# Editing a minibinder against HslV

The target is the ATP-dependent protease subunit HslV.

Target sequence: MPVWHGTTILSVRRNGKVVVIGDGQVSMGQTVMKPNAKKVRRLGSEGQVIGGFAGATADAFTLFERLEAKLERHQGQLMRAAVELAKDWRTDKYLRNLEAMMIVADKDVTLILTGNGDVLEPENGVAAIGSGGNYALAAARALVDYEQDAETICRKAMAIAAEVCVYTNDRTTIEMLDSAS

Starting minibinder sequence: MTFAELQERAIVWARREYPEYTAEDDIRRLANRYISELFDVGGWSAEFRKDANGRSRLVVEPPDN

Computed backbone of the complex, before any changes:
């Protein structure tokens, strides 16, 4: 069966702004099936959370919908919603077989979630996931010494990832929030 | 339609098309592949919209063309 590839998600939190950027590419084997997928979305009743997902499209929608429900249950408190989602993801027989990773962020915190039940807060405000994630991460880490603006870091780092990763393009979706730090 | 409704339809489809697969995990994988192809190949779209109770629901639509 063909292998589906894709998704580079990068988040940078710096100087009062948190930004999440995702590329648009979905590939099956060596074929680009869709160049403009929206992999970064606003969540929460007031759009106060940004989520980015790396994995199959149906899995992305399942997990975003579950996270939205948990945000509603916890009055928009991202850490509580994320911890509960990660527990469900590891233990629920429907969710536990989903192979994916998520970055979720609000004004206070950026978190990486995995199907193993991990809830990880990145050091230095930079997080990345997906096929091109390591390229975006390395570029962003290098840029933070020279660039103050999180949006600029995200866009430049993603452009580099698109240059070197065959599964990453530059048809990006970006969301950003003012951050507490 | 909602994404939850699409998921239900995809499960019904998977049970009907692949009756030799009886394990729930296998049926869900088949349904999820079917759904993913609707978006990745079939041009379907998804958007969060608020329902009548103010809750966000993921709404899915086939392409106009």
């Amino acid at each position: 069966m063909p292998v589906w590839h894709g998704t580079t998600i990068l988040s940078v939190r710096r100087n009062g702004k948190v930004v999440v950027i995702g590329d648009g590419q979905v590939s099956m084997g060596q074929t680009v099936m869709k160049p403009n997928a929206k992999k970064v979305r606003r969540l929460g009743s007031e759009g106060q959370v940004i989520g980015g997902f790396a994995g199959a499209t149906a899995d992305a929608f399942t997990l975003f919908e579950r996270l939205e429900a948990k945000l509603e249950r916890h009055q928009g408190q991202l850490m509580r919603a994320a911890v509960e989602l990660a527990k469900d993801w590891r233990t629920d027989k429907y969710l536990r077989n989903l192979e994916a990773m998520m970055i979720v962020a609000d004004k206070d915190v950026t978190l990486i979630l995995t199907g193993n039940g991990d809830v990880l807060e990145p050091e230095n405000g930079v997080a990345a996931i997906g096929s091109g994630g390591n390229y975006a991460l390395a570029a962003a880490r290098a840029l933070v010494d020279y660039e103050q603006d999180a949006e600029t870091i995200c866009r430049k780092a993603m452009a580099i990832a698109a240059e070197v990763c065959v599964y990453t393009n530059d048809r990006t979706t970006i969301e950003m929030l003012d951050s507490a730090s | 339609m909602t994404f939850a409704e699409l998921q239900e339809r995809a499960i019904v489809w998977a049970r009907r098309e692949y009756p030799e697969y009886t394990a729930e995990d296998d049926i869900r994988r088949l349904a999820n592949r079917y759904i993913s192809e609707l978006f990745d190949v079939g041009g379907w779209s998804a958007e969060f919209r608020k329902d009548a109770n103010g809750r966000s629901r993921l709404v899915v639509e086939p392409p106009d063309n």

All structures and outcomes here are computed rather than measured, with the effect of each sequence change inferred from a model of the complex.

## 1. F3->S and D25->T

In the starting design, which is the current lead, the binder's F3 sits in helix 1 against the target's F61 and T62. Its D25, in helix 2, hydrogen bonds to the target's N97.

Replacing both is predicted to diminish binding sharply, and the mutant has no reliable docked position. Serine gives up a large nonpolar surface and threonine removes a charge, but their effects cannot be separated here.

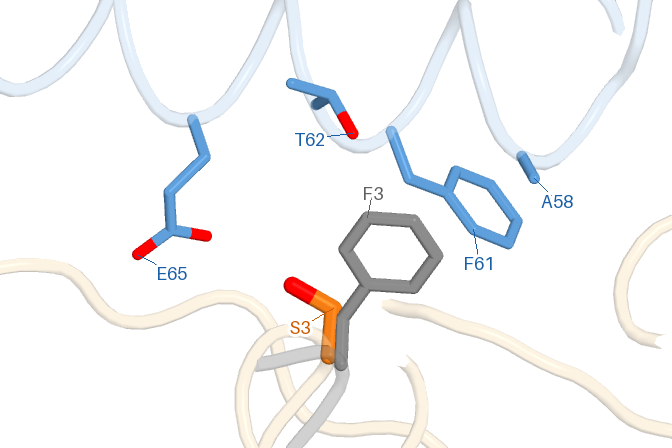
F3->S near the target's A58, F61, T62 and E65, with the old side chain in gray, the new one in orange and target residues in blue. Each close-up shows one of several predicted models, with close polar atoms joined by dashes; the text follows the consensus of the predictions, so the two can differ.

## 2. E37->I and L58->W

The binder's E37, in helix 2, only grazes the target's W4. L58, in strand 2, rests on the target's F61.

This mutant is expected to be a weaker binder. I37 now packs against W4, while W58 spreads across the target's R41, F61, F64 and E65, hydrogen bonding to the backbone of F61 and, through its own backbone, to E65. However, the binder's A46 loses its backbone hydrogen bond to R41. The bulky tryptophan may push the neighboring strand out of place, though I37 could also be responsible.

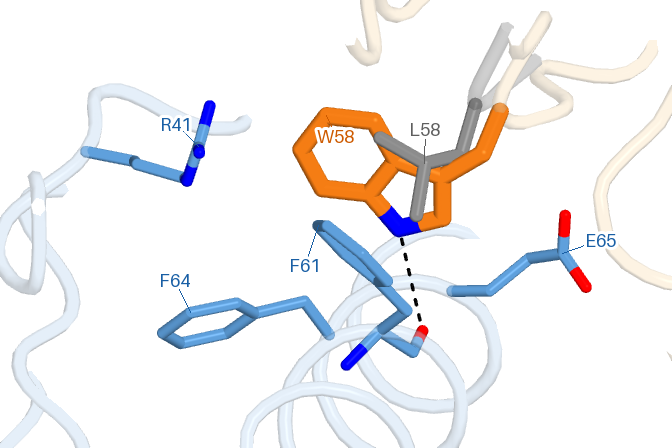
L58->W among the target's R41, F61, F64 and E65.

## 3. F3->M and R33->G

The binder's F3 lies on the target's F61 and T62, and R33, in helix 2, leans on the target's M1.

Predicted affinity is lower. The binder's M3 holds on to F61 but not T62, and G33 makes no lasting contact. Methionine may cover this patch less well than a flat ring, and glycine tends to destabilize helices, so either edit could contribute.

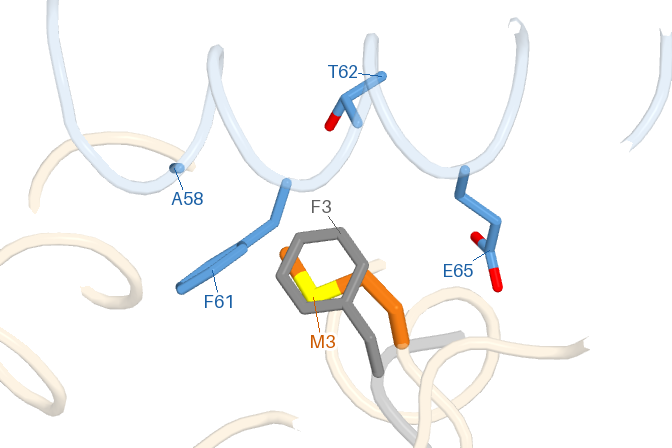
F3->M beside the target's A58, F61, T62 and E65.

## 4. F48->V and S56->A

In strand 1 of the binder, F48 nestles among the target's L43, F64, E65 and E68. In strand 2, S56 packs against and hydrogen bonds to the target's E68, and its backbone bonds to E72.

Predicted binding is essentially unchanged, so the current lead stays. V48 keeps only F64, and A56 just brushes the target's G44 and E68. Meanwhile the binder's L58 gains packing on F64 and a backbone hydrogen bond to E65, which may offset the losses.

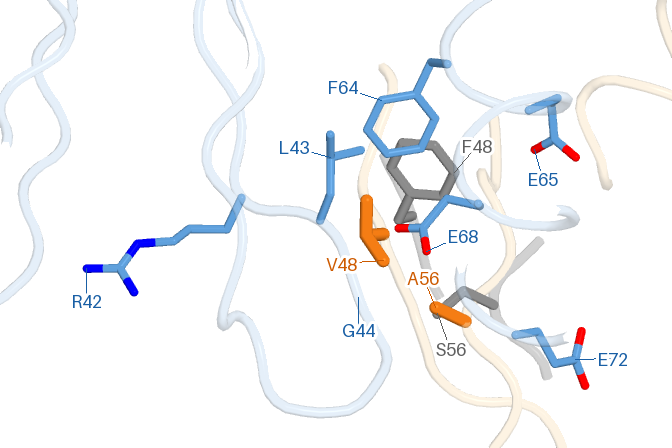
F48->V and S56->A with the target's R42, L43, G44, F64, E65, E68 and E72.

## 5. A46->G

The binder's A46, in strand 1, touches the target's F61 and makes a backbone hydrogen bond to the target's R41.

Glycine performs about equally in silico and is not kept. The F61 contact disappears, but the backbone bond survives, and the binder's E47 gains a salt bridge to the target's K38. The alanine methyl group appears dispensable.

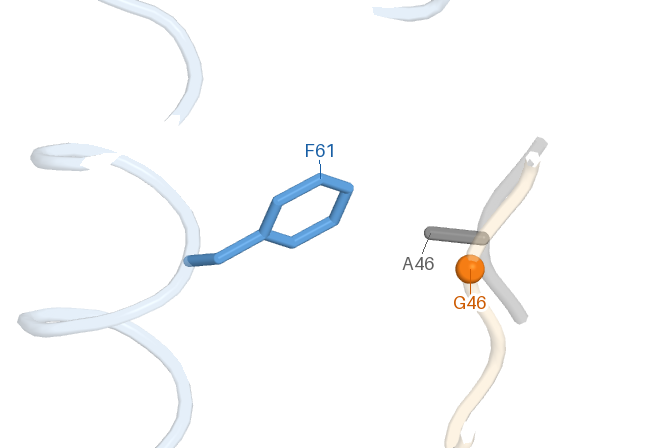
A46->G next to the target's F61.

## 6. Q7->E and A46->F

Q7, in the binder's helix 1, hydrogen bonds to the target's T62. The binder's A46 contacts the target's R41 and F61.

The pair underperforms the current lead in silico. E7 loses the T62 bond and puts a negative charge near the target's E65. F46 packs on R41 and F61, but without the backbone hydrogen bond. Charge repulsion and crowding at the strand are both plausible causes.

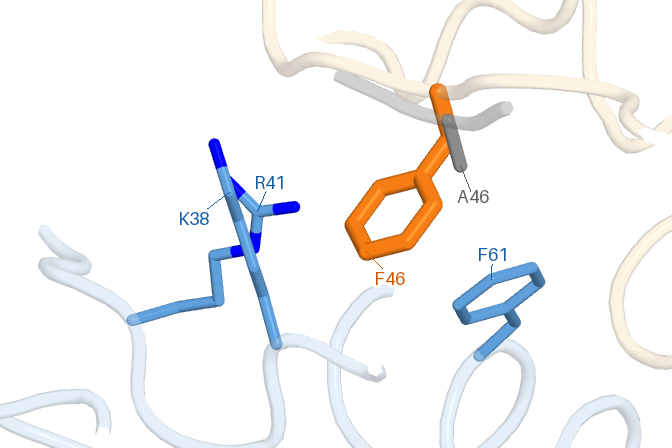
F46 from the edit A46->F, with the target's K38, R41 and F61.

## 7. L58->M

This edit changes only the binder's L58, which packs against the target's F61.

Predicted affinity holds steady, and leucine is retained. M58 still meets F61 and shows a backbone hydrogen bond to the target's E65. A flexible nonpolar side chain of similar size seems able to do the same job.

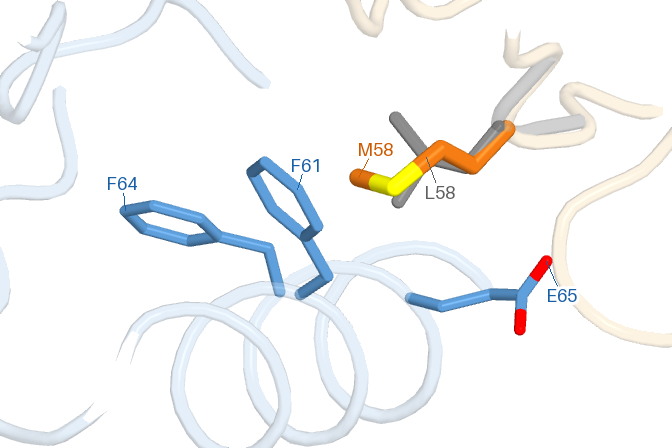
L58->M near the target's F61, F64 and E65.

## 8. V41->I

The binder's V41, in helix 2, makes only glancing contact with the target's W4 and M33.

The mutant is expected to bind about as well as the current lead, which stays. Isoleucine reaches far enough to pack on M33, but this small addition apparently counts for little.

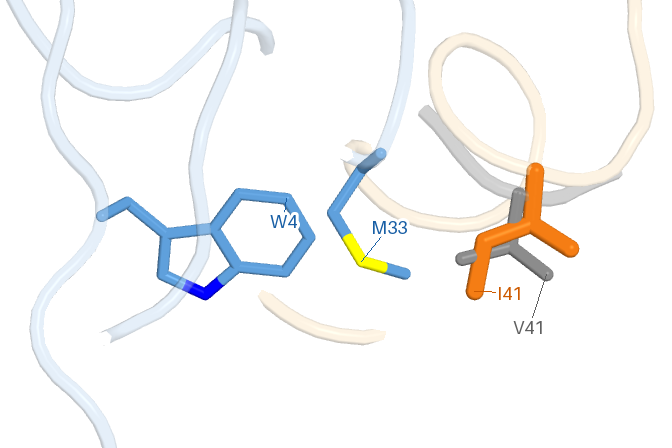
V41->I alongside the target's W4 and M33.

## 9. S36->M and F39->L

Both positions lie in the binder's helix 2. S36 hydrogen bonds to the backbone of the target's A58, and F39 packs against the target's T57 and F61.

Predicted binding is much weaker, with no dependable placement on the target. Methionine cannot stand in for serine's hydroxyl, and leucine offers less surface than phenylalanine. One or both positions probably anchor the helix.

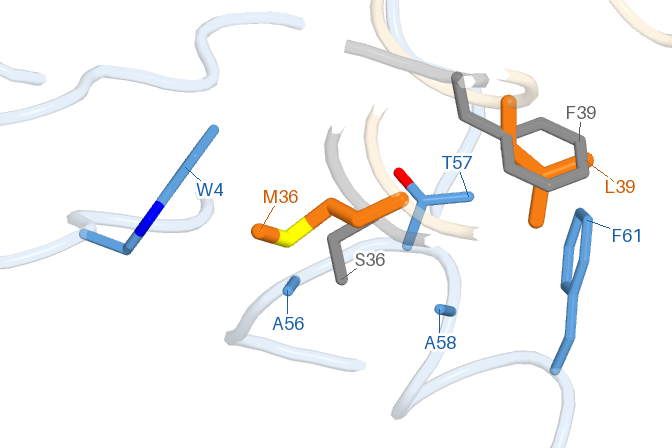
S36->M and F39->L with the target's W4, A56, T57, A58 and F61.

## 10. A46->K

Here the binder's A46, tucked against the target's F61 and bonded through its backbone to R41, is changed alone.

Lysine is predicted to diminish binding greatly, and the docking becomes uncertain. A long, positive side chain probably fits poorly beside an aromatic ring and the positive R41. With glycine tolerated and the phenylalanine mutant predicted to be weaker, this position seems to call for a small residue.

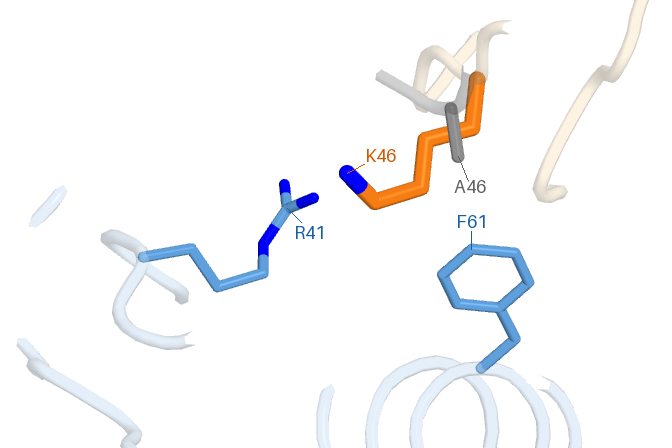
A46->K by the target's R41 and F61.

## 11. S36->G and F39->N

The binder's S36 supplies a hydrogen bond to the target's A58 backbone, while F39 covers the target's T57 and F61.

This mutant is expected to be a far weaker binder, and no convincing complex emerges. Glycine removes the hydroxyl and may loosen the helix, while asparagine puts a polar group where a ring packed. As in mutant 9, the two effects are entangled.

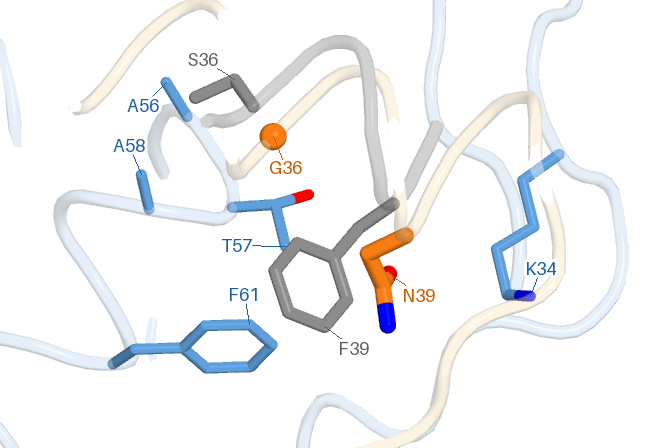
S36->G and F39->N near the target's K34, A56, T57, A58 and F61.

## 12. R28->Q and S36->D

In the binder's helix 2, R28 lies against the target's Y94, and S36 bonds to the backbone of the target's A58.

Together these edits are predicted to boost binding, and the mutant becomes the current lead. Q28 keeps the Y94 contact. D36 hydrogen bonds to the backbones of both T57 and A58, and the binder's E47 forms a salt bridge with the target's K38.

The target's T57 and A58 begin a helix, where exposed backbone NH groups welcome a negatively charged acceptor. Aspartate capping that helix is an attractive explanation, although neither edit is tested alone.

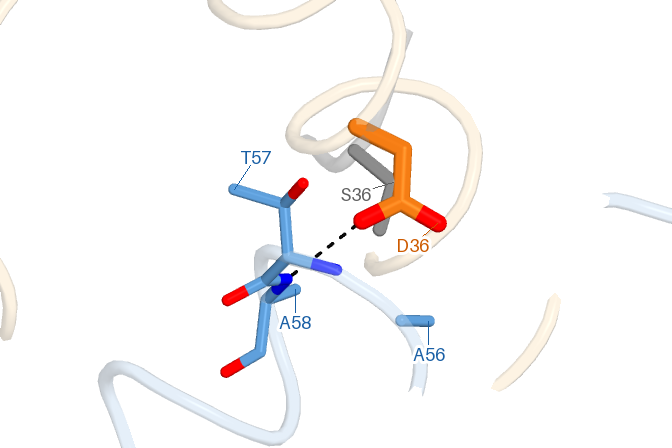
S36->D at the target's A56, T57 and A58.

## 13. R57->Y

In the current lead, which now carries Q28 and D36, the binder's R57 in strand 2 only skims the target's E65 and E72.

Tyrosine lowers the predicted affinity. Y57 makes marginal contact with E65, and the salt bridge from the binder's E47 to the target's K38 disappears. Arginine may help through longer-range attraction to the nearby glutamates, even without close contact.

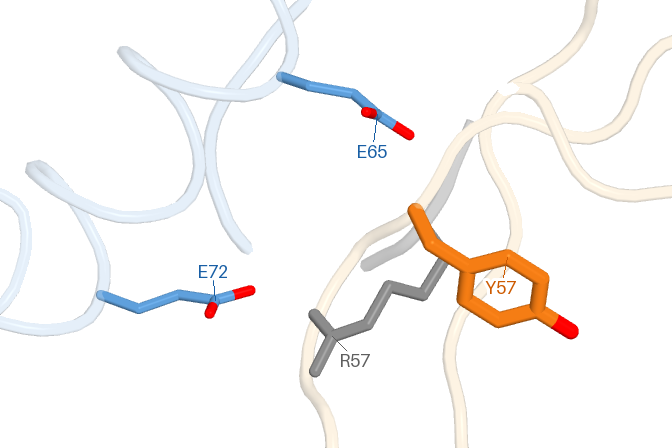
R57->Y near the target's E65 and E72.

## 14. D36->W and E47->D

The binder's D36 bonds to the backbone of the target's T57 and A58. E47, in strand 1, pairs with the target's K38.

The mutant underperforms badly in silico and finds no trustworthy binding position. Tryptophan is bulky and cannot accept hydrogen bonds as aspartate does, making it the likelier cause. The shorter D47 might also struggle to reach K38.

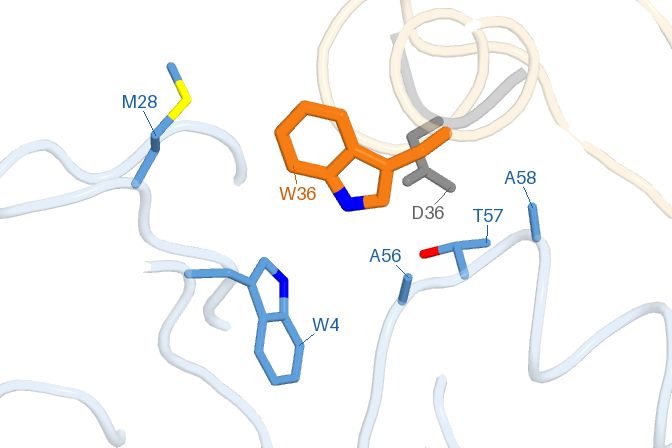
D36->W with the target's W4, M28, A56, T57 and A58.

## 15. L58->I

In the current lead, the binder's L58 packs on the target's F61 and makes a backbone hydrogen bond to E65.

Predicted binding is weaker with isoleucine. I58 preserves both interactions and adds packing on E65, but distant contacts vanish: the binder's Q7, D25 and E47 lose their links to the target's T62, N97 and K38, respectively. Since methionine was tolerated in the starting design, isoleucine's branch near the backbone may be shifting how the whole binder sits.

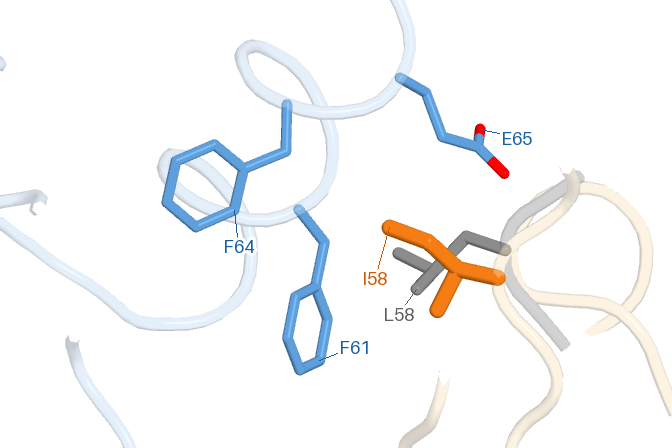
L58->I beside the target's F61, F64 and E65.

## 16. S56->R

The binder's S56, in strand 2, touches the target's E68 and hydrogen bonds to it.

Arginine is predicted to boost binding substantially, and this mutant becomes the current lead. R56 packs along E68, forms a salt bridge with it, and hydrogen bonds to the backbone of the target's R42 and G44. Its length and positive tip probably suit a site offering both an acidic side chain and backbone carbonyls. The gain comes despite the binder's D25 losing its bond to the target's N97.

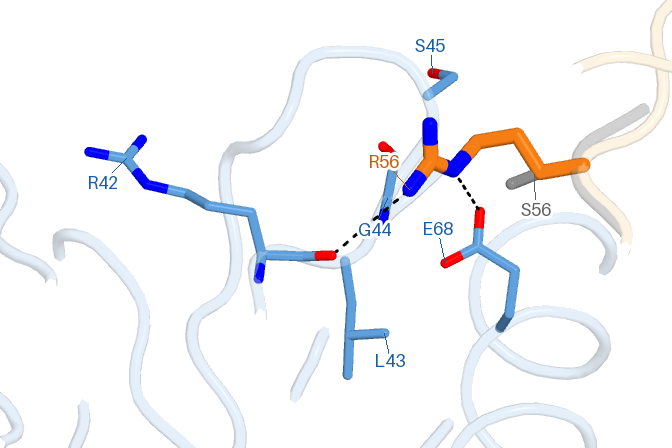
S56->R among the target's R42, L43, G44, S45 and E68.

## The final design

The best design overall carries R28->Q, S36->D and S56->R. Its interface is confidently modelled, and its predicted binding is far stronger than that of the starting design.

Final sequence: MTFAELQERAIVWARREYPEYTAEDDIQRLANRYIDELFDVGGWSAEFRKDANGRRRLVVEPPDN

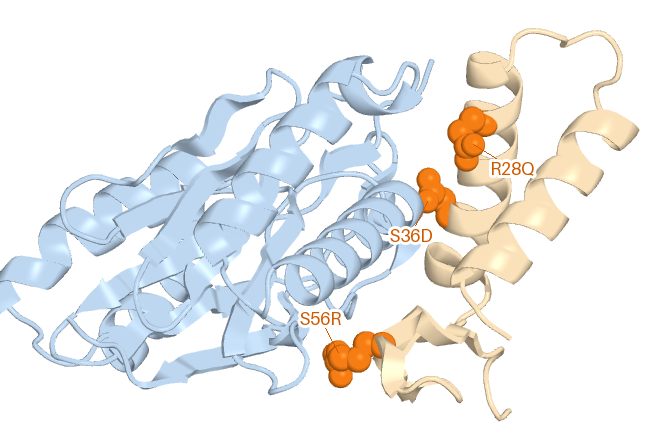
The final complex, with the target in pale blue, the binder in pale orange and side chains that differ from the start as orange spheres.

## What HslV wants from a binder

The predictions favor nonpolar packing around the target's F61, supplied by the binder's F3, F39, A46 and L58. Both phenylalanines look worth keeping, though they were only changed alongside other edits. Position 46 suits alanine or glycine, preserving the backbone bond to the target's R41, and position 58 suits leucine or methionine. The binder's F48 covers the target's L43 and F64, but appears more forgiving.

Around that core, the predictions favor well-matched polar groups. The best-supported is arginine at binder position 56, reaching the target's E68 and nearby backbone. Aspartate at 36, introduced together with glutamine at 28, meets the start of the target helix at T57 and A58. Arginine at 57 is preferred to tyrosine near the target's E65 and E72.

The predictions argue against lysine at binder position 46 and isoleucine at 58. With less certainty, they also discourage bulky residues at 36, 46 and 58, and a negative charge at 7. Extra local contacts bring no predicted benefit in the mutants where hydrogen bonds elsewhere give way, with the exception of R56, so each edit needs to be judged across the whole interface.